# Side-chain replacements in a minibinder against a FecR domain-containing protein

The starting design is a 69-residue minibinder that lays its first strand alongside a strand of its target, a FecR domain-containing protein from Thalassobaculaceae. Backbone hydrogen bonds join the strands, and a binder helix covers the neighboring surface. All structures and binding outcomes here are computed predictions, and none comes from an experiment.

Target sequence: MRRIFSGFAVLLMLVTAASAQSSSSSIGTIKVATGDASIMRGAQVLAAAEGMDVERADTLVTGTGGSLGVTLKDGTLISLGPNSQFELSAFEFSPRNDAFSFFGKILEGTLIYQSGRIGKIAPEKTRIETPLSVIAVRGTRFAVRVPAGAGN

Starting binder: QSDNLLIYYEDTSEDGDKEIILEYTKGKPARITFLKNGKIKKVIEEKISAKKAVEKFQKAADKYLSENQ

In silico complex, binder last:
């Protein structure tokens, strides 16, 4: 009887699992997650952790003791304070094709934004929506606090 | 108060920091504060809607942060 139970099929399953990382539509990475922090992605809620990818249409959520720091692919830094909800609505960063945009929605809480390459090259293509208005980003650093009672 | 809105712009350069802040609370005058290196240079207060206050603030920020000395 030959020993043809190579771990061959088991190795192939491990290689197949690793291939999932190559198809991510990542627009950035979590750099710090403290306390109650999560990502809402479609119907899923993911606990936020350092090194996780963020994607378009993700909603970043922090609770009372939570905070979250994200670096986008253009070098933009996003920080959320406690009790915050922020949607990554649109992101494009392709300098060679003149494709720049960042559109986000702060639904409540505190956002700190430090300009990356999109904000330096094409600041007019960067917008933050609040329940009260759409805000253009200006300067090297921007912050907004949105009250929780803006709606349901 | 559920209507407290704060918007902050900062522009850091070799000539120092410029900062401009909007504070809005429903039922109270909107306040725009202009700072240079942490020192208040000007304060404007006006009783207007949140939407109008944000519009005025962004125009003031464009002018203030784009000024070169």
């Amino acid at each position: 009887m030959r020993r043809i139970f190579s771990g061959f099929a088991v190795l192939l399953m491990l290689v197949t699992a690793a291939s999932a990382q190559s198809s991510s539509s990542s627009i950035g990475t979590i750099k710090v997650a403290t306390g109650d922090a999560s990502i809402m992605r479609g119907a899923q809620v993911l606990a936020a952790a350092e090194g996780m990818d963020v994607e378009r249409a993700d909603t970043l959520v922090t609770g009372t003791g939570g905070s979250l720091g994200v670096t986008l692919k253009d070098g933009t830094l996003i920080s959320l304070g406690p009790n915050s909800q922020f949607e990554l609505s649109a992101f494009e960063f392709s300098p060679r094709n003149d494709a720049f945009s960042f559109f986000g929605k702060i639904l409540e809480g505190t956002l700190i934004y430090q300009s990356g390459r999109i904000g330096k090259i094409a600041p007019e293509k960067t917008r933050i929506e609040t329940p009260l208005s759409v805000i253009a980003v200006r300067g090297t650093r921007f912050a907004v606090r949105v009250p929780a009672g803006a709606g349901n | 108060q559920s209507d407290n809105l704060l918007i902050y712009y900062e522009d850091t350069s070799e000539d120092g920091d410029k900062e401009i802040i909007l504070e809005y609370t429903k039922g109270k005058p909107a306040r725009i504060t202009f700072l240079k290196n942490g020192k208040i240079k000007k304060v404007i207060e006006e009783k207007i809607s949140a939407k109008k206050a944000v519009e005025k603030f962004q125009k003031a920020a464009d002018k203030y942060l784009s000024e070169n000395q």

Binder residues Leu6, Tyr8 and Glu10 pair through their backbones with target Arg145, Ala143 and Thr140/Arg141, respectively, while binder Ile7 and Tyr9 rest against target Phe142. From the helix, Gln58 meets target Ile135, and Asp62 forms a salt bridge with target Arg138.

Each mutant is made from, and compared with, the best design so far, called the parent. Residues numbered above 69 belong to the target, and the rest to the binder unless stated otherwise.

## Ala50Pro

Problem: Ala50, in the helix, only grazes Leu132. What does proline do here?

Solution: The prediction is about unchanged, and the parent stays. Proline also just grazes Leu132, suggesting that this position contributes little.

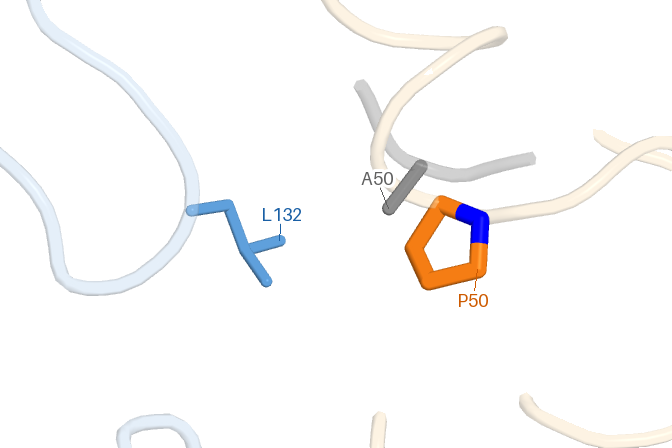
Ala50Pro beside Leu132, with the old side chain gray, the new one orange and target residues blue. Throughout, dashed lines are the polar contacts of just the one model drawn; some don't hold up in repeat predictions, and the text doesn't count them.

## Leu6Trp

Problem: Leu6 holds Arg145 through backbone hydrogen bonding. How does tryptophan compare?

Solution: The two come out about level, so leucine stays. Trp6 keeps the pairing and lies against Thr110, Ala143, Val144 and Arg145, but Glu10 loses its packing with Arg141, which may offset the gain.

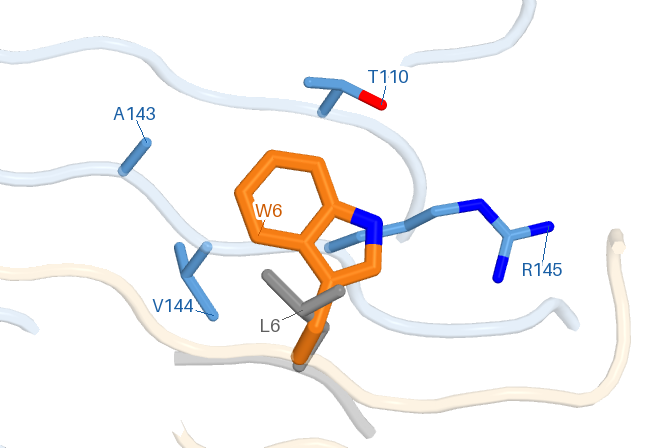
Leu6Trp with target Thr110, Ala143, Val144 and Arg145.

## Tyr9Ile/Thr12Asp

Problem: Tyr9 touches Val137, Arg138 and Phe142 and hydrogen-bonds to the Ala136 backbone, while Thr12 has a backbone hydrogen bond to Thr140. What follows from isoleucine and aspartate?

Solution: The pair is predicted to stabilize the complex, and this mutant becomes the parent. Ile9 retains only Phe142, and Asp12 keeps the Thr140 bond. A β-branched isoleucine may suit the strand, though neither replacement can be credited alone.

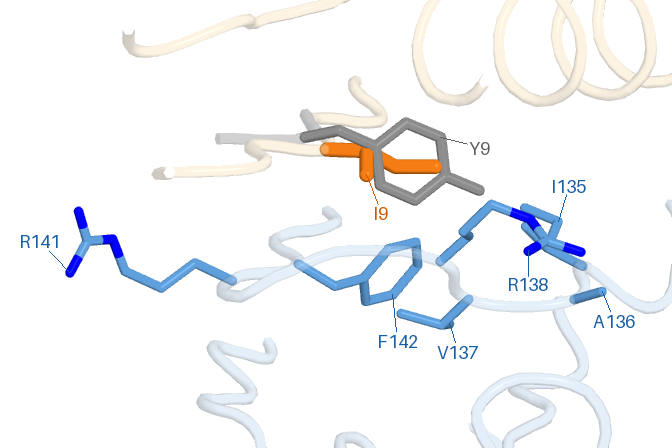
Tyr9Ile with target Ala136, Val137, Arg138 and Phe142.

## Val54Leu

Problem: In the parent's helix, Val54 contacts Leu132 and Ile135. How does the longer leucine fare?

Solution: It is disfavored by the calculation and dropped. Leu54 touches Leu132 and Ser133 but not Ile135, so its shape may fit less well between helix and target.

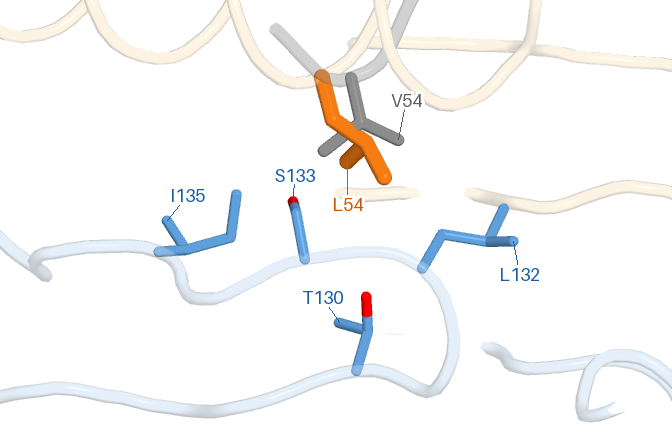
Val54Leu with target Leu132, Ser133 and Ile135.

## Asp11Asn/Asp12His

Problem: Asp11 rests on Gly139, and Asp12 has a backbone bond to Thr140. What if they become asparagine and histidine?

Solution: The mutant is expected to be a weaker binder, so both aspartates stay. The two contacts persist and do not explain this. Removing negative charges near an arginine-rich stretch of the target is one possible cause.

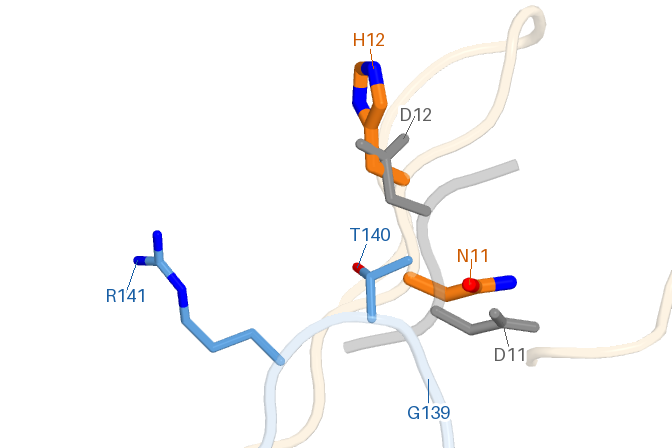
Asp11Asn/Asp12His with target Gly139, Thr140 and Arg141.

## Leu6Trp alongside Ile9 and Asp12

Problem: Leu6 still offers only its backbone pairing with Arg145. What does tryptophan do in the current parent?

Solution: It comes out ahead in the prediction and is carried forward. The indole residue again spans Thr110, Ala143, Val144 and Arg145, and Ser2 gains a backbone bond to Arg145. This time Glu10 keeps its packing with Arg141, which may let the added surface pay off.

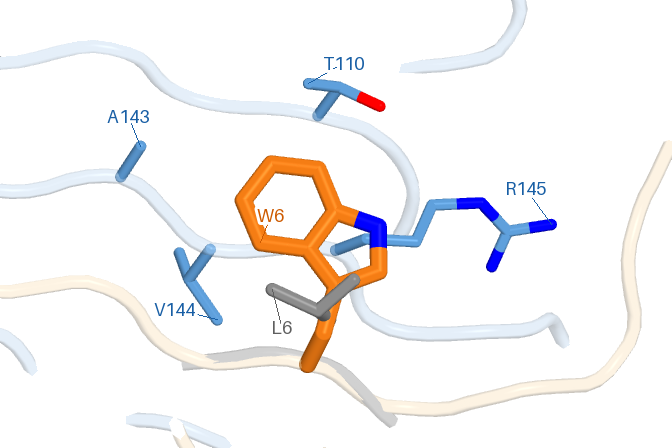
Leu6Trp beside target Thr110, Ala143, Val144 and Arg145.

## Glu10Val/Asp12Ala

Problem: Glu10 pairs with the Thr140 and Arg141 backbones and lies along Arg141 in a salt bridge. Asp12 bonds to Thr140. What happens with valine and alanine?

Solution: The replacements are predicted to destabilize the complex greatly and are discarded. The binder shifts, Val10 keeps only backbone pairing with Arg141, and Ala12 scarcely reaches that residue. The lost polar contacts probably anchor this end of the strand.

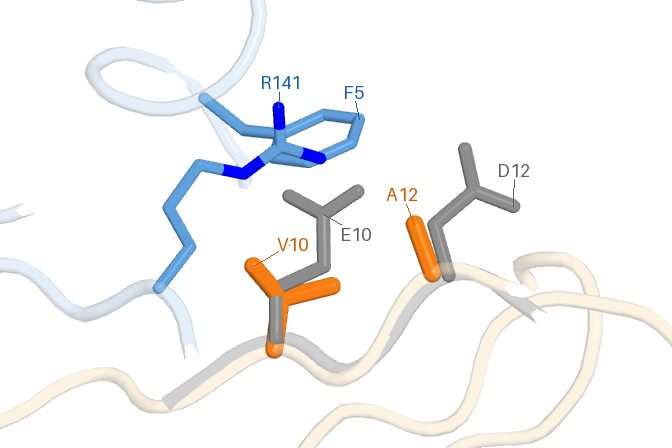
Glu10Val/Asp12Ala near the target's Phe5 and Arg141, with the old binder laid onto the new pose.

## Trp6Leu/Ala50Pro

Problem: Trp6 covers Thr110 and Ala143 through Arg145, and Ala50 now rests against Leu132. How do leucine and proline compare?

Solution: This mutant is inferior by the score, and the parent stands. Leu6 contacts only Arg145, and Pro50 merely brushes Leu132. Since proline made little difference earlier, losing tryptophan is the likelier cause.

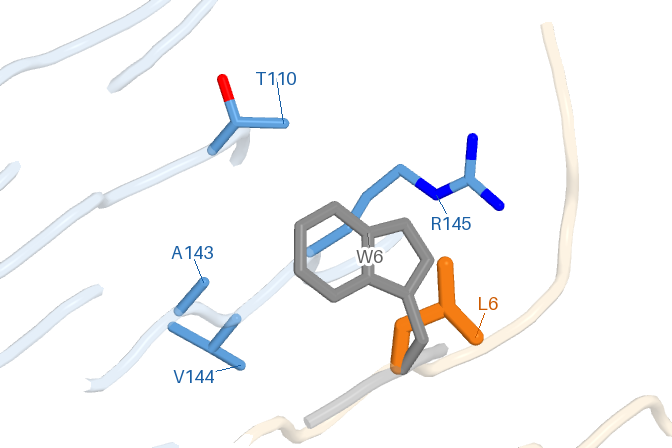
Trp6Leu with target Thr110, Ala143, Val144 and Arg145.

## Tyr8Leu

Problem: Tyr8 both pairs with Ala143 and leans on it. What is the effect of leucine?

Solution: The calculation hardly separates the two, and tyrosine stays. Leu8 keeps the backbone pairing without the packing, while Glu19 gains a salt bridge to Arg141. Either the ring matters little or the bridge compensates.

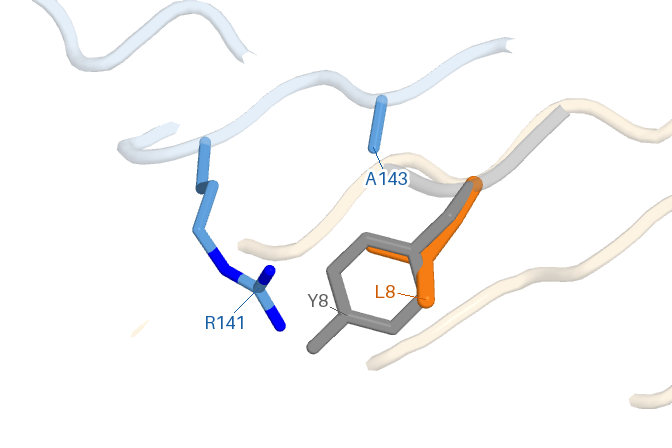
Tyr8Leu with target Arg141 and Ala143.

## Trp6Met/Tyr8Arg

Problem: Trp6 and Tyr8 share Ala143, with Trp6 also reaching Thr110, Val144 and Arg145. What do methionine and arginine bring?

Solution: The mutant comes out behind in the prediction and is set aside. Met6 reaches only Ala143 and Arg145. Arg8 keeps Ala143 but puts positive charge near Arg141, so reduced coverage and repulsion may both contribute.

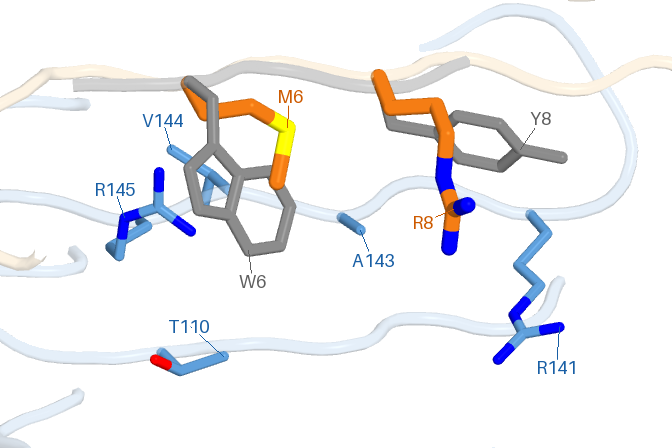
Trp6Met/Tyr8Arg with target Thr110, Arg141, Ala143 and Arg145.

## Arg31Lys/Ser66Thr

Problem: Neither Arg31, in the third strand, nor Ser66, in the helix, touches the target consistently. How do lysine and threonine fare?

Solution: The calculation favors this mutant, which becomes the parent. Lys31 remains out of contact, while Thr66 settles against Arg138. Threonine's extra methyl group plausibly helps, although its effect is not isolated.

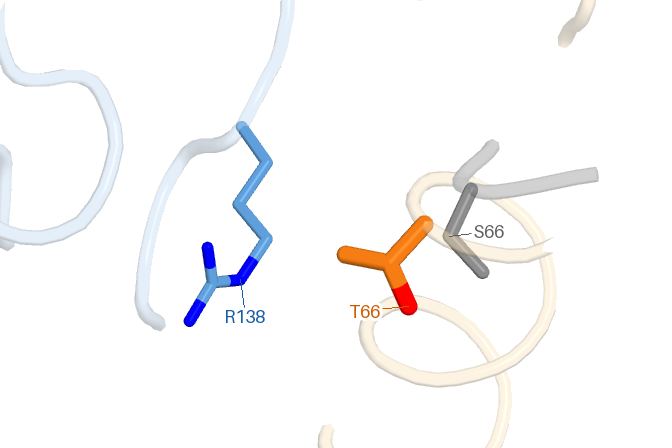
Ser66Thr with target Arg138.

## Gln1Met/Trp6Leu

Problem: Gln1, in the N-terminal loop, has a backbone bond to Arg145, part of the patch under Trp6. What results from methionine and leucine?

Solution: A much weaker binder is expected, and the parent is kept. Met1 makes no lasting contact, Leu6 touches only Arg145, and Ser2 and Asn4 lose their backbone bonds to that arginine. A loosened loop may compound the loss of the ring.

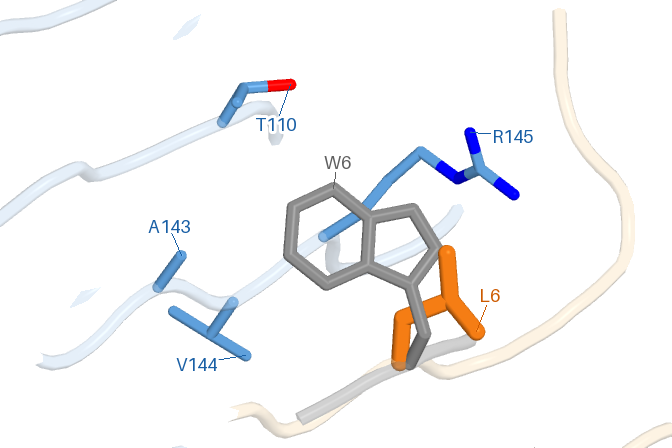
Trp6Leu beside target Thr110, Ala143, Val144 and Arg145.

## Trp6Leu

Problem: Trp6 lies across Thr110, Ala143, Val144 and Arg145. What does leucine do as the sole replacement?

Solution: It is predicted to destabilize the complex, so tryptophan stays. Leu6 retains only backbone pairing, Asn4 loses its Arg145 bond, and Glu10 its Arg141 packing. This isolates tryptophan's value in this parent, probably through broad coverage and support of nearby contacts.

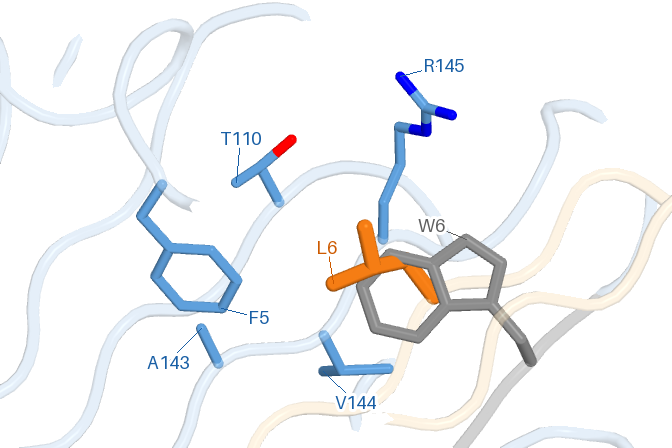
Trp6Leu with the target's Phe5, Thr110, Ala143, Val144 and Arg145.

## Ser2Tyr/Ile9Phe

Problem: Ser2 has a backbone bond to Arg145, and Ile9 sits against Phe142. What happens with tyrosine and phenylalanine?

Solution: The mutant is far inferior by the score and is dropped. Tyr2 trades Arg145 for Pro131, and Phe9 adds Ile135, Val137 and Arg138. However, Asn4 loses its Arg145 bond, Leu5 leaves Pro147 and Trp6 leaves Thr110, suggesting that the added bulk disturbs the strand's seating.

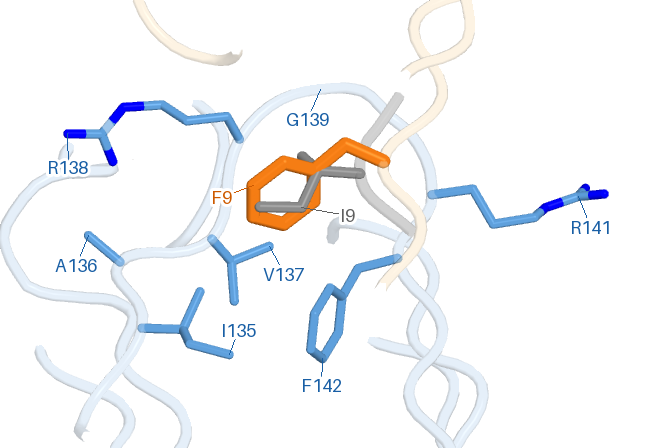
Ile9Phe with target Ile135, Val137, Arg138 and Phe142.

## Trp6His/Ile9Glu

Problem: Trp6 covers the patch around Ala143, and Ile9 meets Phe142. How do histidine and glutamate compare?

Solution: They are strongly disfavored by the calculation, and the parent remains. The binder cannot be placed reliably, so no contacts explain the result. A smaller ring and a charge facing nonpolar Phe142 could both be costly.

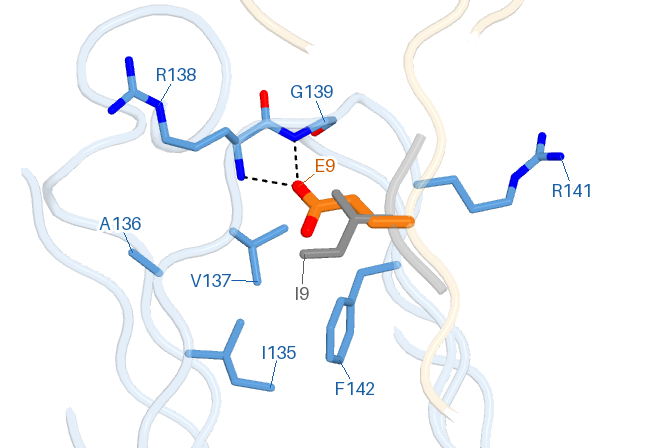
Ile9Glu with target Ile135, Val137, Arg138 and Phe142.

## Leu5Glu

Problem: Leu5, at the start of the strand, rests against Pro147. What does glutamate do here?

Solution: It comes out far behind in the prediction and is not kept. Glu5 contacts Leu132 instead. A carboxylate in these nonpolar surroundings probably sheds water without gaining a charged partner.

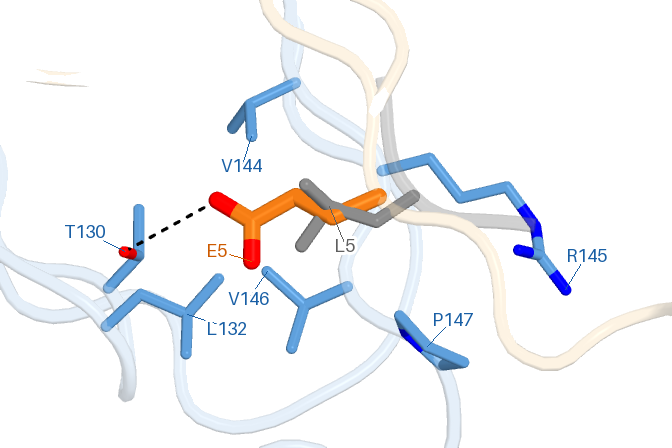
Leu5Glu with target Leu132, Val144, Val146 and Pro147.

## Gln1Arg/Leu5Ile

Problem: Gln1 bonds to Arg145, and Leu5 touches Pro147. What follows from arginine and isoleucine?

Solution: The mutant is expected to be a weaker binder, leaving the parent in place. Ile5 keeps Pro147, but Arg1 finds no stable partner and Ser2 loses its Arg145 bond. The loop may be responsible, though isoleucine cannot be ruled out.

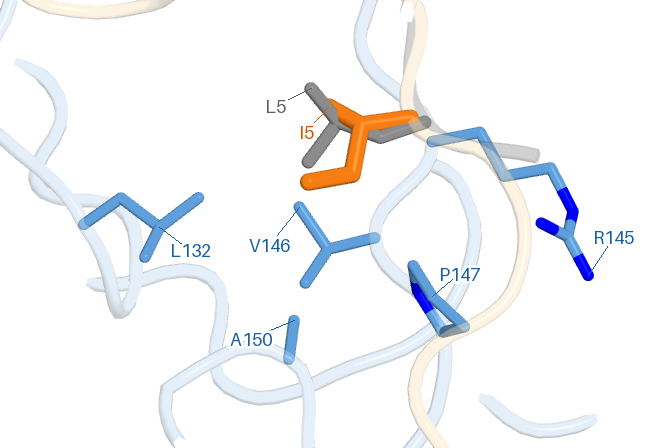
Leu5Ile with target Leu132, Val146 and Pro147.

## Asn4Asp/Trp6Leu

Problem: Asn4 has a backbone bond to Arg145, which Trp6 covers along with Thr110, Ala143 and Val144. How do aspartate and leucine fare?

Solution: The pair is predicted to destabilize the complex severely and is discarded. Asp4 gains a salt bridge to Arg145, but Leu6 keeps only backbone pairing, Ser2 loses its bond, and Glu10 loses its packing and salt bridge with Arg141. The new bridge apparently cannot repay these losses.

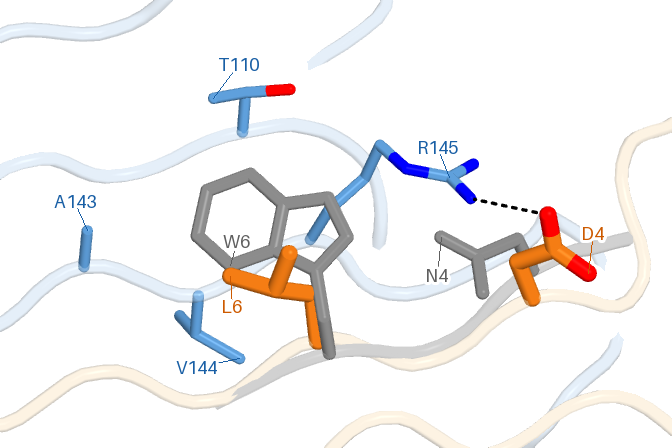
Asn4Asp/Trp6Leu with target Thr110, Ala143, Val144 and Arg145.

## Ser2Arg/Glu55Arg

Problem: Ser2 bonds to Arg145, while Glu55, in the helix, skims Ser133. What if both become arginine?

Solution: The calculation heavily disfavors the mutant, and the parent stays. Arg2 keeps the backbone bond and lies against Arg145, bringing like charges together, while Arg55 has no persistent contact. Repulsion is a likely cause, though the replacements are not separated.

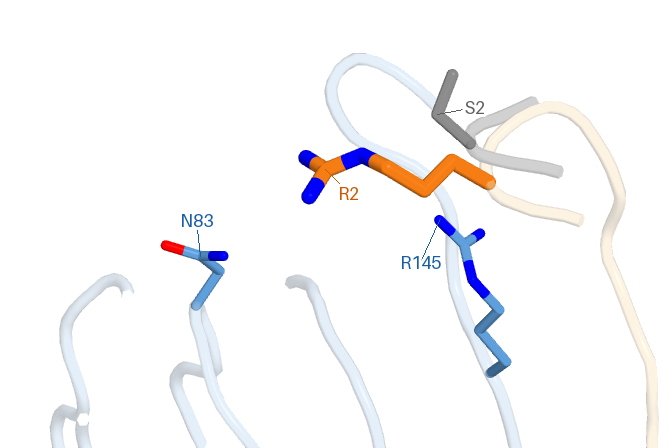
Ser2Arg with target Asn83 and Arg145.

## Leu6Trp/Tyr9Ile/Thr12Asp/Arg31Lys/Ser66Thr

The best design overall carries these five replacements. It is far superior to the starting design by the score, and its interface is predicted with confidence.

Final binder: QSDNLWIYIEDDSEDGDKEIILEYTKGKPAKITFLKNGKIKKVIEEKISAKKAVEKFQKAADKYLTENQ

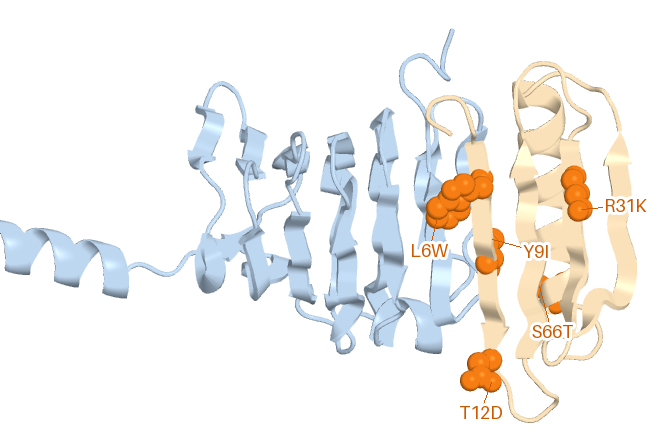
The final complex, with the target pale blue, the binder pale orange and side chains that differ from the start as orange spheres.

## What this target wants from a binder

The predictions favor a strand that pairs with target Thr140 through Arg145, using the backbones of binder positions 6, 8 and 10. Its preferred side chains are leucine at 5 against Pro147, a broad tryptophan at 6, and isoleucines at 7 and 9 against Phe142, although position 7 is never varied. Tryptophan's advantage appears only after Tyr9Ile/Thr12Asp, so a neutral replacement can deserve another try in a new parent. Position 8 accepts tyrosine or leucine.

Around this core, the favored design keeps acidic residues at 10 to 12, with Glu10 bridging to Arg141, and small or polar uncharged residues at 1, 2 and 4 beside Arg145. Its helix offers Val54 to Leu132, Gln58 to Ile135, and Asp62 and Thr66 to Arg138.

The calculations argue against glutamate at 5, leucine at 54 and shrinking Trp6. With less certainty, because the evidence comes from paired replacements, they also disfavor an aromatic or charged residue at 9, removing the strand's acids, and placing positive charge near Arg141 or Arg145.